Fitting a nanobody to a PqqD family chaperone

A surface that mixes oily and charged groups poses a chemical problem: a binder must cover the first without stripping water from the second and leaving them unpaired. The lasso peptide biosynthesis PqqD family chaperone from Nocardia presented such a site, with leucines, valines and aromatic rings lying among charged side chains on a strand and its neighbouring helices.

Target sequence: MDTTTPRPGLSFVRTEYGGVVLDLKQGEYWRLNPVGAEVFASLLAGDAADPVAAVLDRFDVDAVTAQRDVAELVSHLRAVGLVPS

Starting nanobody: EVQLVESGGGVVQPGGSLRLSCAASGFTVSSYPLYWYRQAAGIERELIAAISSLGETFYVDSVKGRFTISRDNSENTMYLQMNSLRAEDTGLYYCARANFPSKFLFPLSKGNYSWGQGTLVTVSS

Modelled complex:
């Protein structure tokens, strides 16, 4: 099973320059920049989501960079407990 | 060993300027999100500015337009240029590093940082 879906109990709020993730259970907050917010929103959409495509659609980056950036962000989201390991 | 050492604090008149330095060792400043926090007497440390590994900057409203965060990768040092200083800017200023290298995700909670020891800024007439 793909474990890139953010864990339950998080709130995500888009902002003018990205987004904020609130973990009300842990009392912790994270800011996402614009690219990070698009990736996180795509991950929230579940198994049908394609976060690499979302990045390519919204930002002027090549596919190799988008793939690397998505993988890196998912890894960091796992490291801080926002995506299950 | 990760170390952050602040310097450049001092006493300054309202309207004056100071430049704080945060010398880093044990990591490359361009690889991590970096932060300036300040702590006035009797309150918790508050975030005032941040810079991502990509160079994107964030400022809280109370310092926006007056403070500039920057870094010099060749000196492995982060800076805070503080202009138009006010009495409410008085406090202990800390630099901090996120404990993971991320271009896109910035922790806003203090629990996952490596901290410096602080440099004191006093704004008084």
């Amino acid at each position: 099973m793909d474990t890139t879906t953010p864990r339950p109990g998080l709130s995500f709020v888009r902002t003018e320059y990205g987004g904020v993730v609130l973990d009300l259970k842990q009392g912790e907050y994270w800011r996402l920049n614009p690219v990070g917010a698009e990736v996180f929103a795509s991950l929230l959409a579940g198994d049908a989501a394609d976060p690499v495509a979302a990045v390519l659609d919204r930002f002027d980056v090549d596919a190799v960079t988008a793939q690397r950036d998505v993988a890196e962000l998912v890894s960091h989201l796992r490291a801080v407990g926002l995506v299950p390991s | 060993e990760v170390q952050l050492v602040e310097s450049g604090g001092g006493v300054v008149q309202p309207g004056g300027s100071l430049r704080l330095s945060c010398a880093a060792s044990g990591f490359t400043v361009s690889s991590y999100p970096l932060y300036w926090y300040r702590q006035a007497a009797g309150i918790e440390r508050e975030l005032i500015a941040a810079i991502s590994s990509l160079g994107e900057t964030f400022y809280v409203d109370s310092v926006k337009g007056r403070f500039t965060i920057s870094r010099d990768n060749s000196e492995n040092t982060m800076y805070l240029q503080m202009n138009s200083l006010r009495a409410e800017d008085t406090g202990l200023y800390y630099c901090a590093r996120a404990n993971f290298p991320s271009k896109f995700l910035f922790p806003l909670s203090k629990g996952n940082y490596s901290w410096g020891q602080g440099t004191l800024v006093t704004v008084s007439s």

The structures and binding outcomes described here were all computed predictions, and none was measured. Each variant carried one swap and was compared with the parent, the best design up to that point. Residues were numbered sequentially along each chain, without an antibody numbering scheme.

The first swap, L105I, lay in CDR3, the nanobody's third binding loop, where Leu105 rested against the target's Trp30, Leu32, His76 and Leu77. It was expected to make little difference, and the parent stayed. Isoleucine kept Trp30 and Leu32 but traded the other two for Leu73, while the binder's Glu56 and Phe58 lost their contacts. This patch seemed to accept either aliphatic shape.

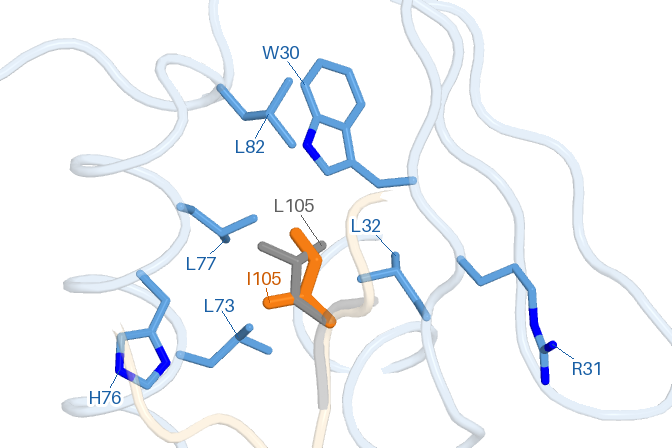
L105I, with the old side chain gray, the new one orange and target residues in blue, including Trp30, Leu32, Leu73, His76 and Leu77. Dashes in these pictures mark polar contacts in a single prediction; some don't hold up in repeat predictions, and the text doesn't count them.

Next door, F104L replaced a ring that lay against the target's Asn33, Val35, Asp69 and Leu73, on a residue whose backbone hydrogen-bonded to that of Asn33. The swap was expected to hurt and was dropped. No reliable pose emerged, but leucine, though still hydrophobic, probably filled the space less fully than phenylalanine.

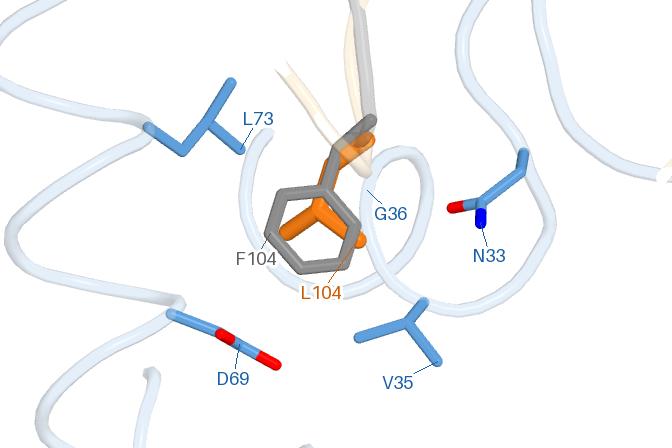
F104L among the target's Asn33, Val35, Gly36, Asp69 and Leu73.

In the second binding loop, CDR2, E56H changed a glutamate that touched and hydrogen-bonded to the target's Asn33. Histidine was expected to hurt badly, so glutamate remained. The variant could not be placed with confidence. A shorter, stiffer side chain may have been unable to reproduce the carboxylate's hydrogen bond.

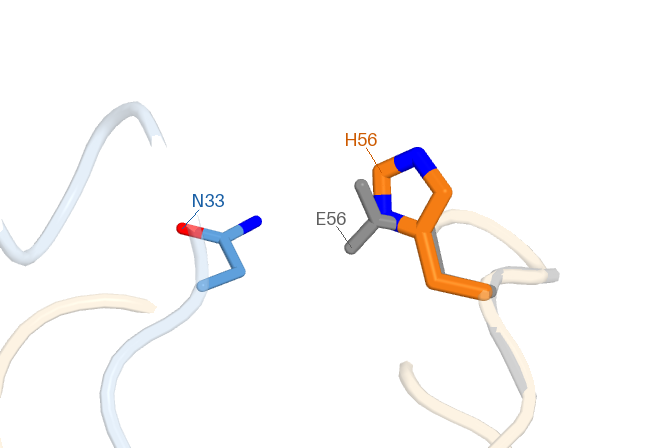
E56H, laid onto the parent's pose, beside the target's Asn33.

F104R put arginine where the binder's phenylalanine met Asn33, Val35, Asp69 and Leu73 of the target. This was expected to hurt severely, and the parent stood. The model gave no dependable contacts. Although Asp69 offered a possible charge partner, burying a positive group beside valine and leucine probably cost more than any pairing could repay.

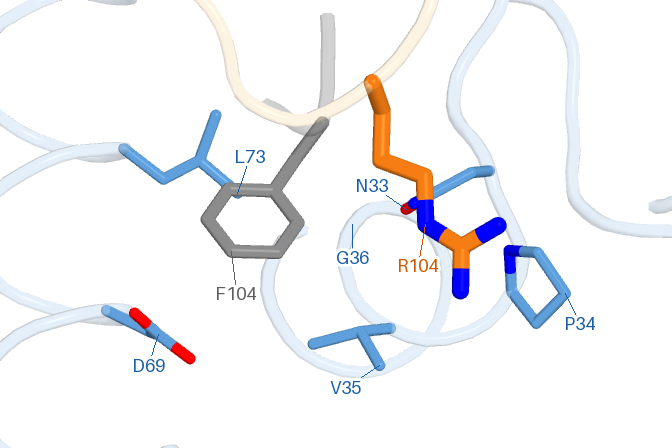
F104R, laid onto the parent's pose, near the target's Asn33, Val35, Asp69 and Leu73.

F104S exchanged the same ring, with its four target neighbours, for a small polar side chain. Serine was expected to hurt greatly and was not kept. With the pose uncertain, the simplest inference was that it left the target's Val35 and Leu73 uncovered.

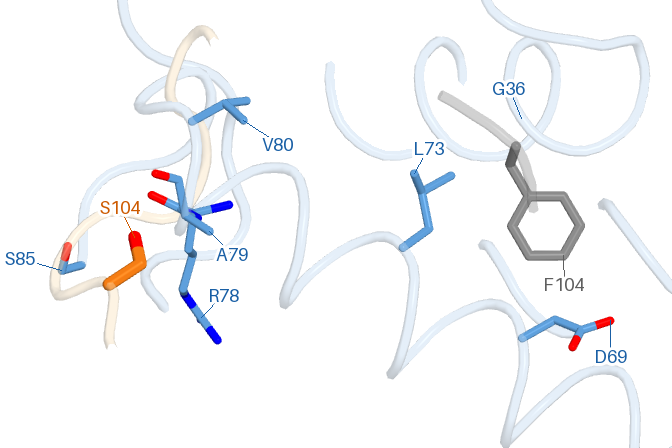
F104S, laid onto the parent's pose, with target residues including Gly36, Asp69 and Leu73.

K103R altered a CDR3 lysine that formed salt bridges with the target's Asp69 and Glu72 and hydrogen-bonded through its backbone to Asn33. The swap was expected neither to help nor to hurt, so lysine stayed. Arginine kept all three interactions, and the binder's Phe104 gained a contact with Glu72. Either long, positive side chain apparently suited this acidic stretch of helix.

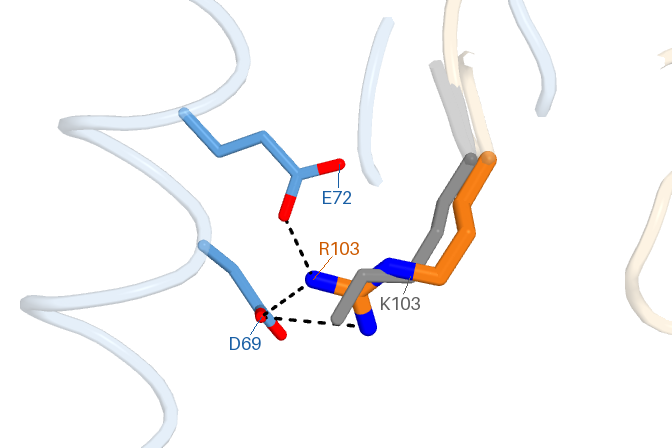
K103R beside the target's Asp69 and Glu72.

F106M changed a CDR3 residue that leaned on the target's Arg31 and paired with it backbone to backbone. Methionine was expected to help, and this variant became the parent. The backbone hydrogen bond survived while the packing against Arg31 disappeared, so the contacts did not explain the gain. A flexible, unbranched side chain may simply have fitted more easily beside the strand.

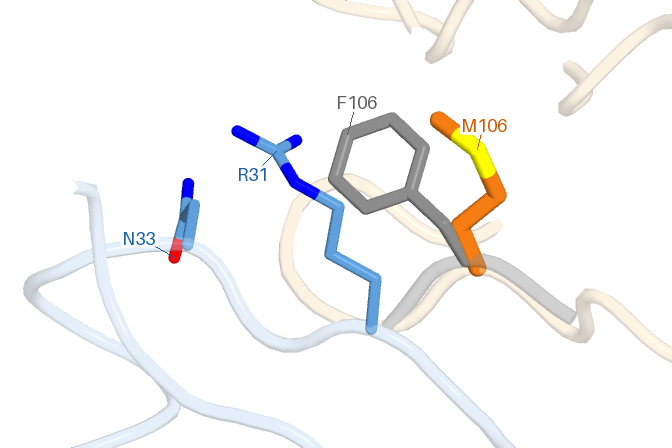
F106M with the target's Arg31 and Asn33.

Further along CDR3, L108F enlarged a leucine that, in this parent, touched the target's Tyr29 and Arg31 and shared a backbone hydrogen bond with Tyr29. The swap was expected to help and was carried forward with Met106. Phenylalanine kept the same partners. Nearby, the binder's Ser109 exchanged a hydrogen bond to the Tyr29 backbone for one to Glu28, and its Pro107 lost contact with Trp30. A broad ring plausibly lay better against the flat groups of tyrosine and arginine.

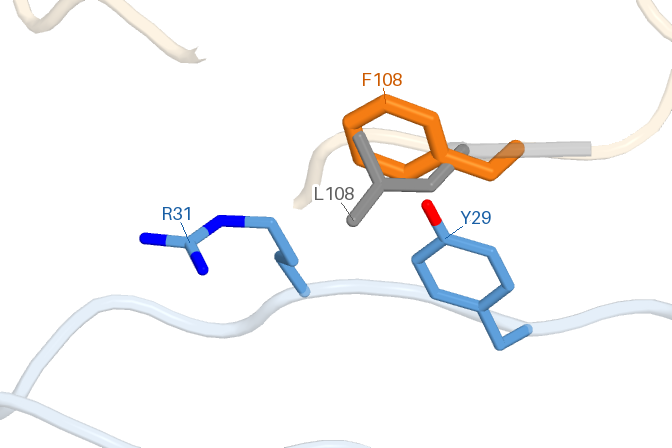
L108F with the target's Tyr29 and Arg31.

F108H then placed a different ring where phenylalanine met the target's Tyr29 and Arg31. Histidine was expected to hurt sharply, and Phe108 was retained. No trustworthy pose was available. Since leucine had also served here, the position probably needed a hydrophobic side chain more than it needed a ring.

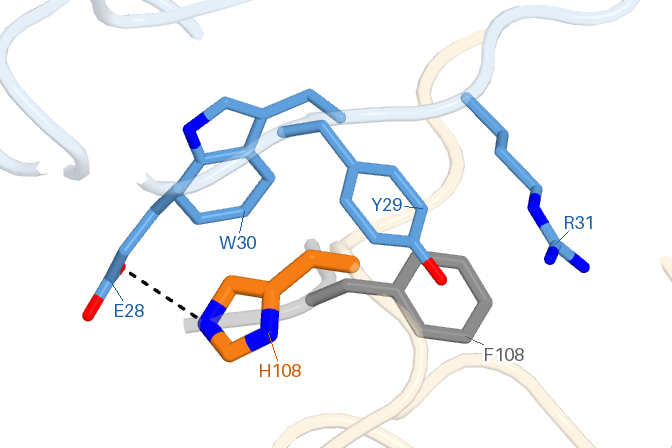
F108H along the target's Glu28, Tyr29, Trp30 and Arg31.

K103Y replaced the binder's lysine, which now held one salt bridge, to the target's Asp69, along with its backbone bond to Asn33. The change was expected to hurt a great deal and was discarded. Its contacts could not be assigned. Unlike arginine, tyrosine removed the positive charge and added a rigid ring, either of which might have been unwelcome beside the acidic helix.

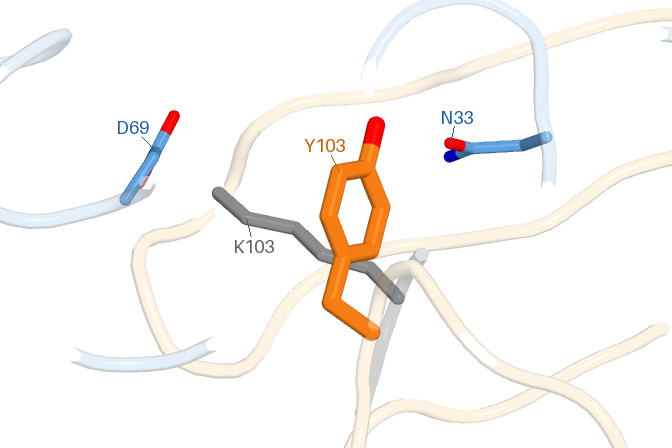
K103Y near the target's Asn33 and Asp69.

Back in CDR2, F58S removed a ring that only grazed the target's Arg31 in this parent. Serine was expected to hurt heavily, leaving the parent unchanged. The variant had no reliable pose, and so slight a contact did not account for the loss. Phe58 may have supported the nanobody's own loops.

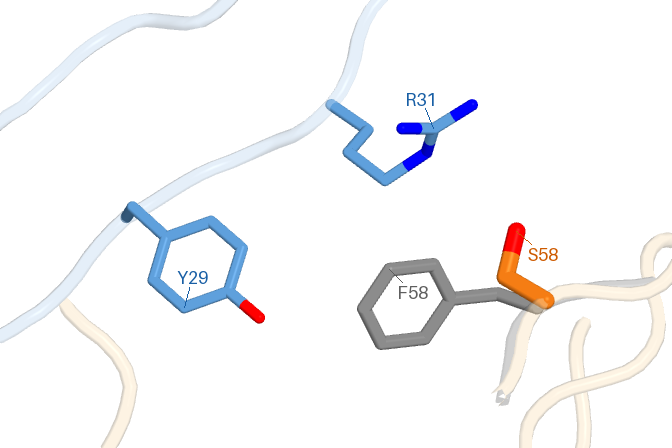
F58S, laid onto the parent's pose, with the target's Tyr29 and Arg31.

F104Q introduced a neutral amide where phenylalanine still nestled among the target's Asn33, Val35, Asp69 and Leu73. Glutamine was expected to hurt badly and was set aside. Its placement was uncertain, but the pattern was informative: leucine had cost less than arginine, serine or glutamine. Hydrophobicity therefore seemed the first requirement, with the ring's size or shape adding to it.

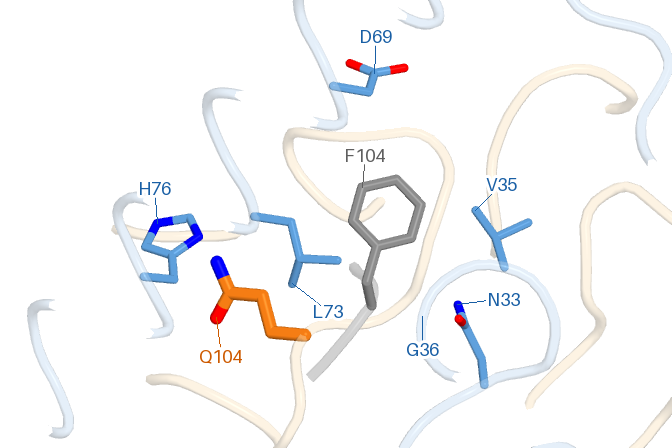
F104Q among the target's Asn33, Val35, Gly36, Asp69, Leu73 and His76.

N112D added a negative charge late in CDR3, where asparagine just brushed the target's Val80. Predicted binding was essentially unchanged, and the parent stayed. Aspartate made only glancing contact with the target's Trp30 and Val80, suggesting a position at the rim where a charge could remain in water.

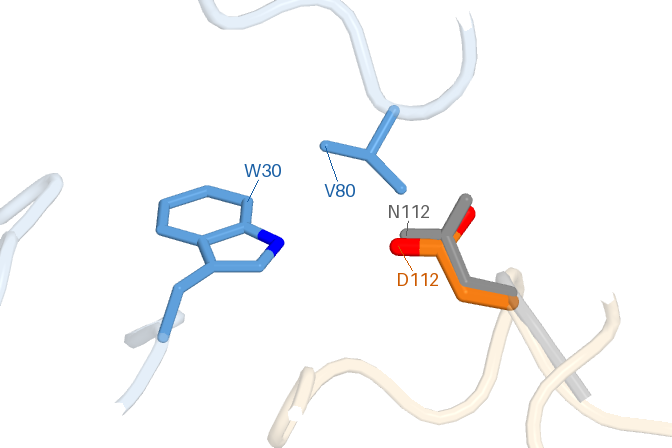
N112D near the target's Trp30 and Val80.

M106V changed the methionine whose backbone paired with the target's Arg31. Valine was expected to hurt severely, so methionine was kept. The model settled on no convincing pose. Valine is short and branches right beside the backbone, unlike either methionine or phenylalanine, and it may have disturbed the loop's fit against the strand.

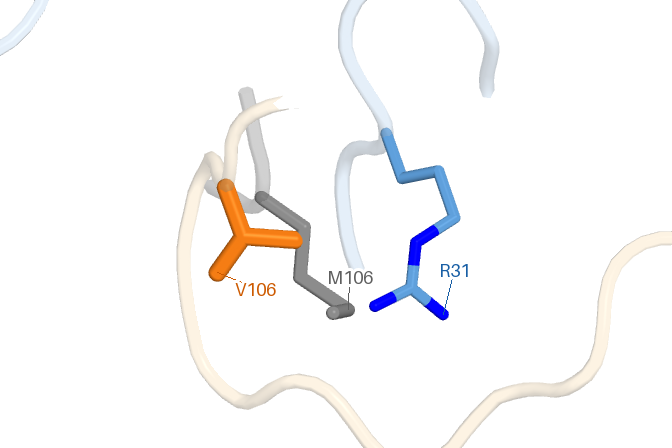
M106V beside the target's Arg31.

Earlier in CDR3, F100I replaced a ring that sat against the target's His76 and Val80. Isoleucine was expected to help, and it joined Met106 and Phe108 in the parent. It kept both contacts, while the binder's Pro107 returned to the target's Trp30 and Pro101 lost its backbone hydrogen bond to His76. A more compact hydrophobic group may have let the loop settle better between helix and strand.

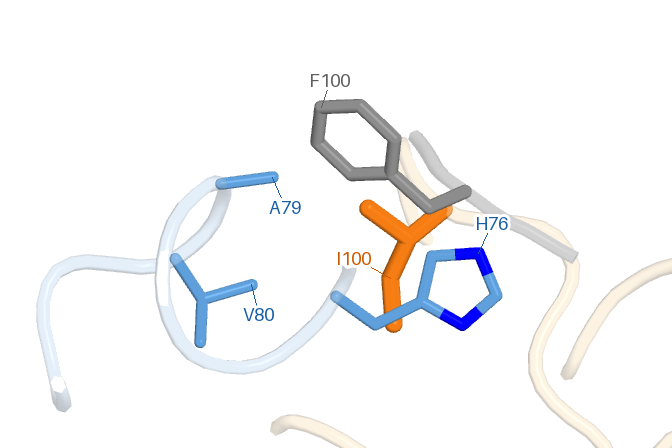
F100I with the target's His76, Ala79 and Val80.

P101A removed the adjacent proline ring, which rested on the target's His76. Little effect on binding was expected, and proline stayed. Alanine only skimmed the target's Glu72 and His76, implying that neither proline's packing nor its rigidity was essential.

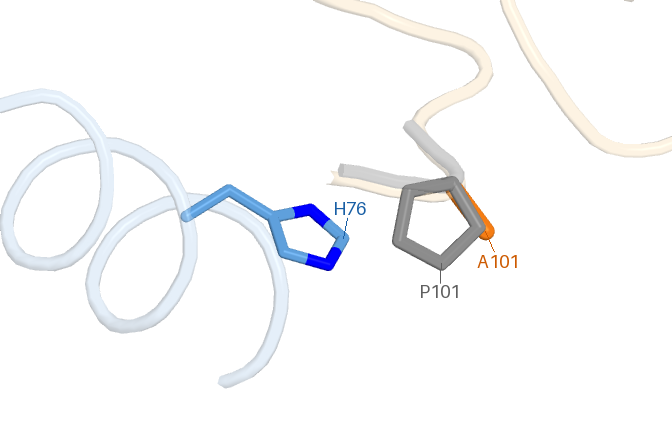
P101A beside the target's His76.

The best design overall combined F106M, L108F and F100I. Together these swaps were expected to help greatly relative to the start, and the interface was modelled with confidence.

Final nanobody: EVQLVESGGGVVQPGGSLRLSCAASGFTVSSYPLYWYRQAAGIERELIAAISSLGETFYVDSVKGRFTISRDNSENTMYLQMNSLRAEDTGLYYCARANIPSKFLMPFSKGNYSWGQGTLVTVSS

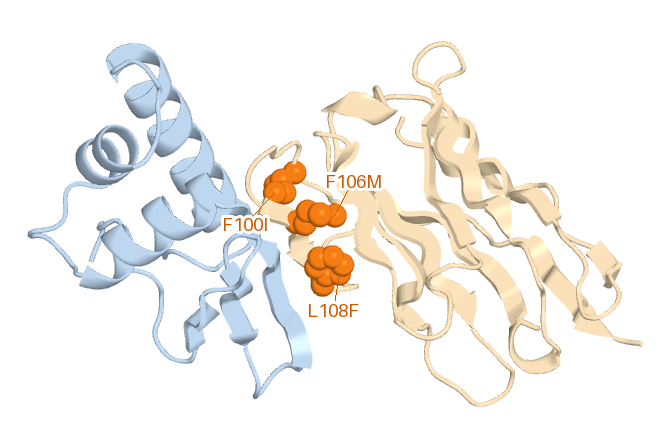
The final complex, with the target pale blue, the binder pale orange and the side chains that differ from the start as orange spheres.

The predictions favored a binder whose CDR3 ran along the target's strand, with the backbones of positions 104, 106 and 108 hydrogen-bonded to the target's Asn33, Arg31 and Tyr29. On that framework they preferred phenylalanine at 104, against the target's Val35 and Leu73, flexible methionine at 106, and phenylalanine at 108. Isoleucine was favored at 100, over the target's His76 and Val80, while 105 accepted leucine or isoleucine and 103 accepted lysine or arginine. Positions 101 and 112 each tolerated the one alternative tried.

The predictions argued against polar or charged side chains at 104, histidine at 108, valine at 106 and tyrosine at 103. They also favored keeping the binder's Glu56 and Phe58, although Phe58 touched only the target's Arg31 and Glu56 was not among the final contacts. A small footprint on the target did not, by itself, make a residue safe to swap.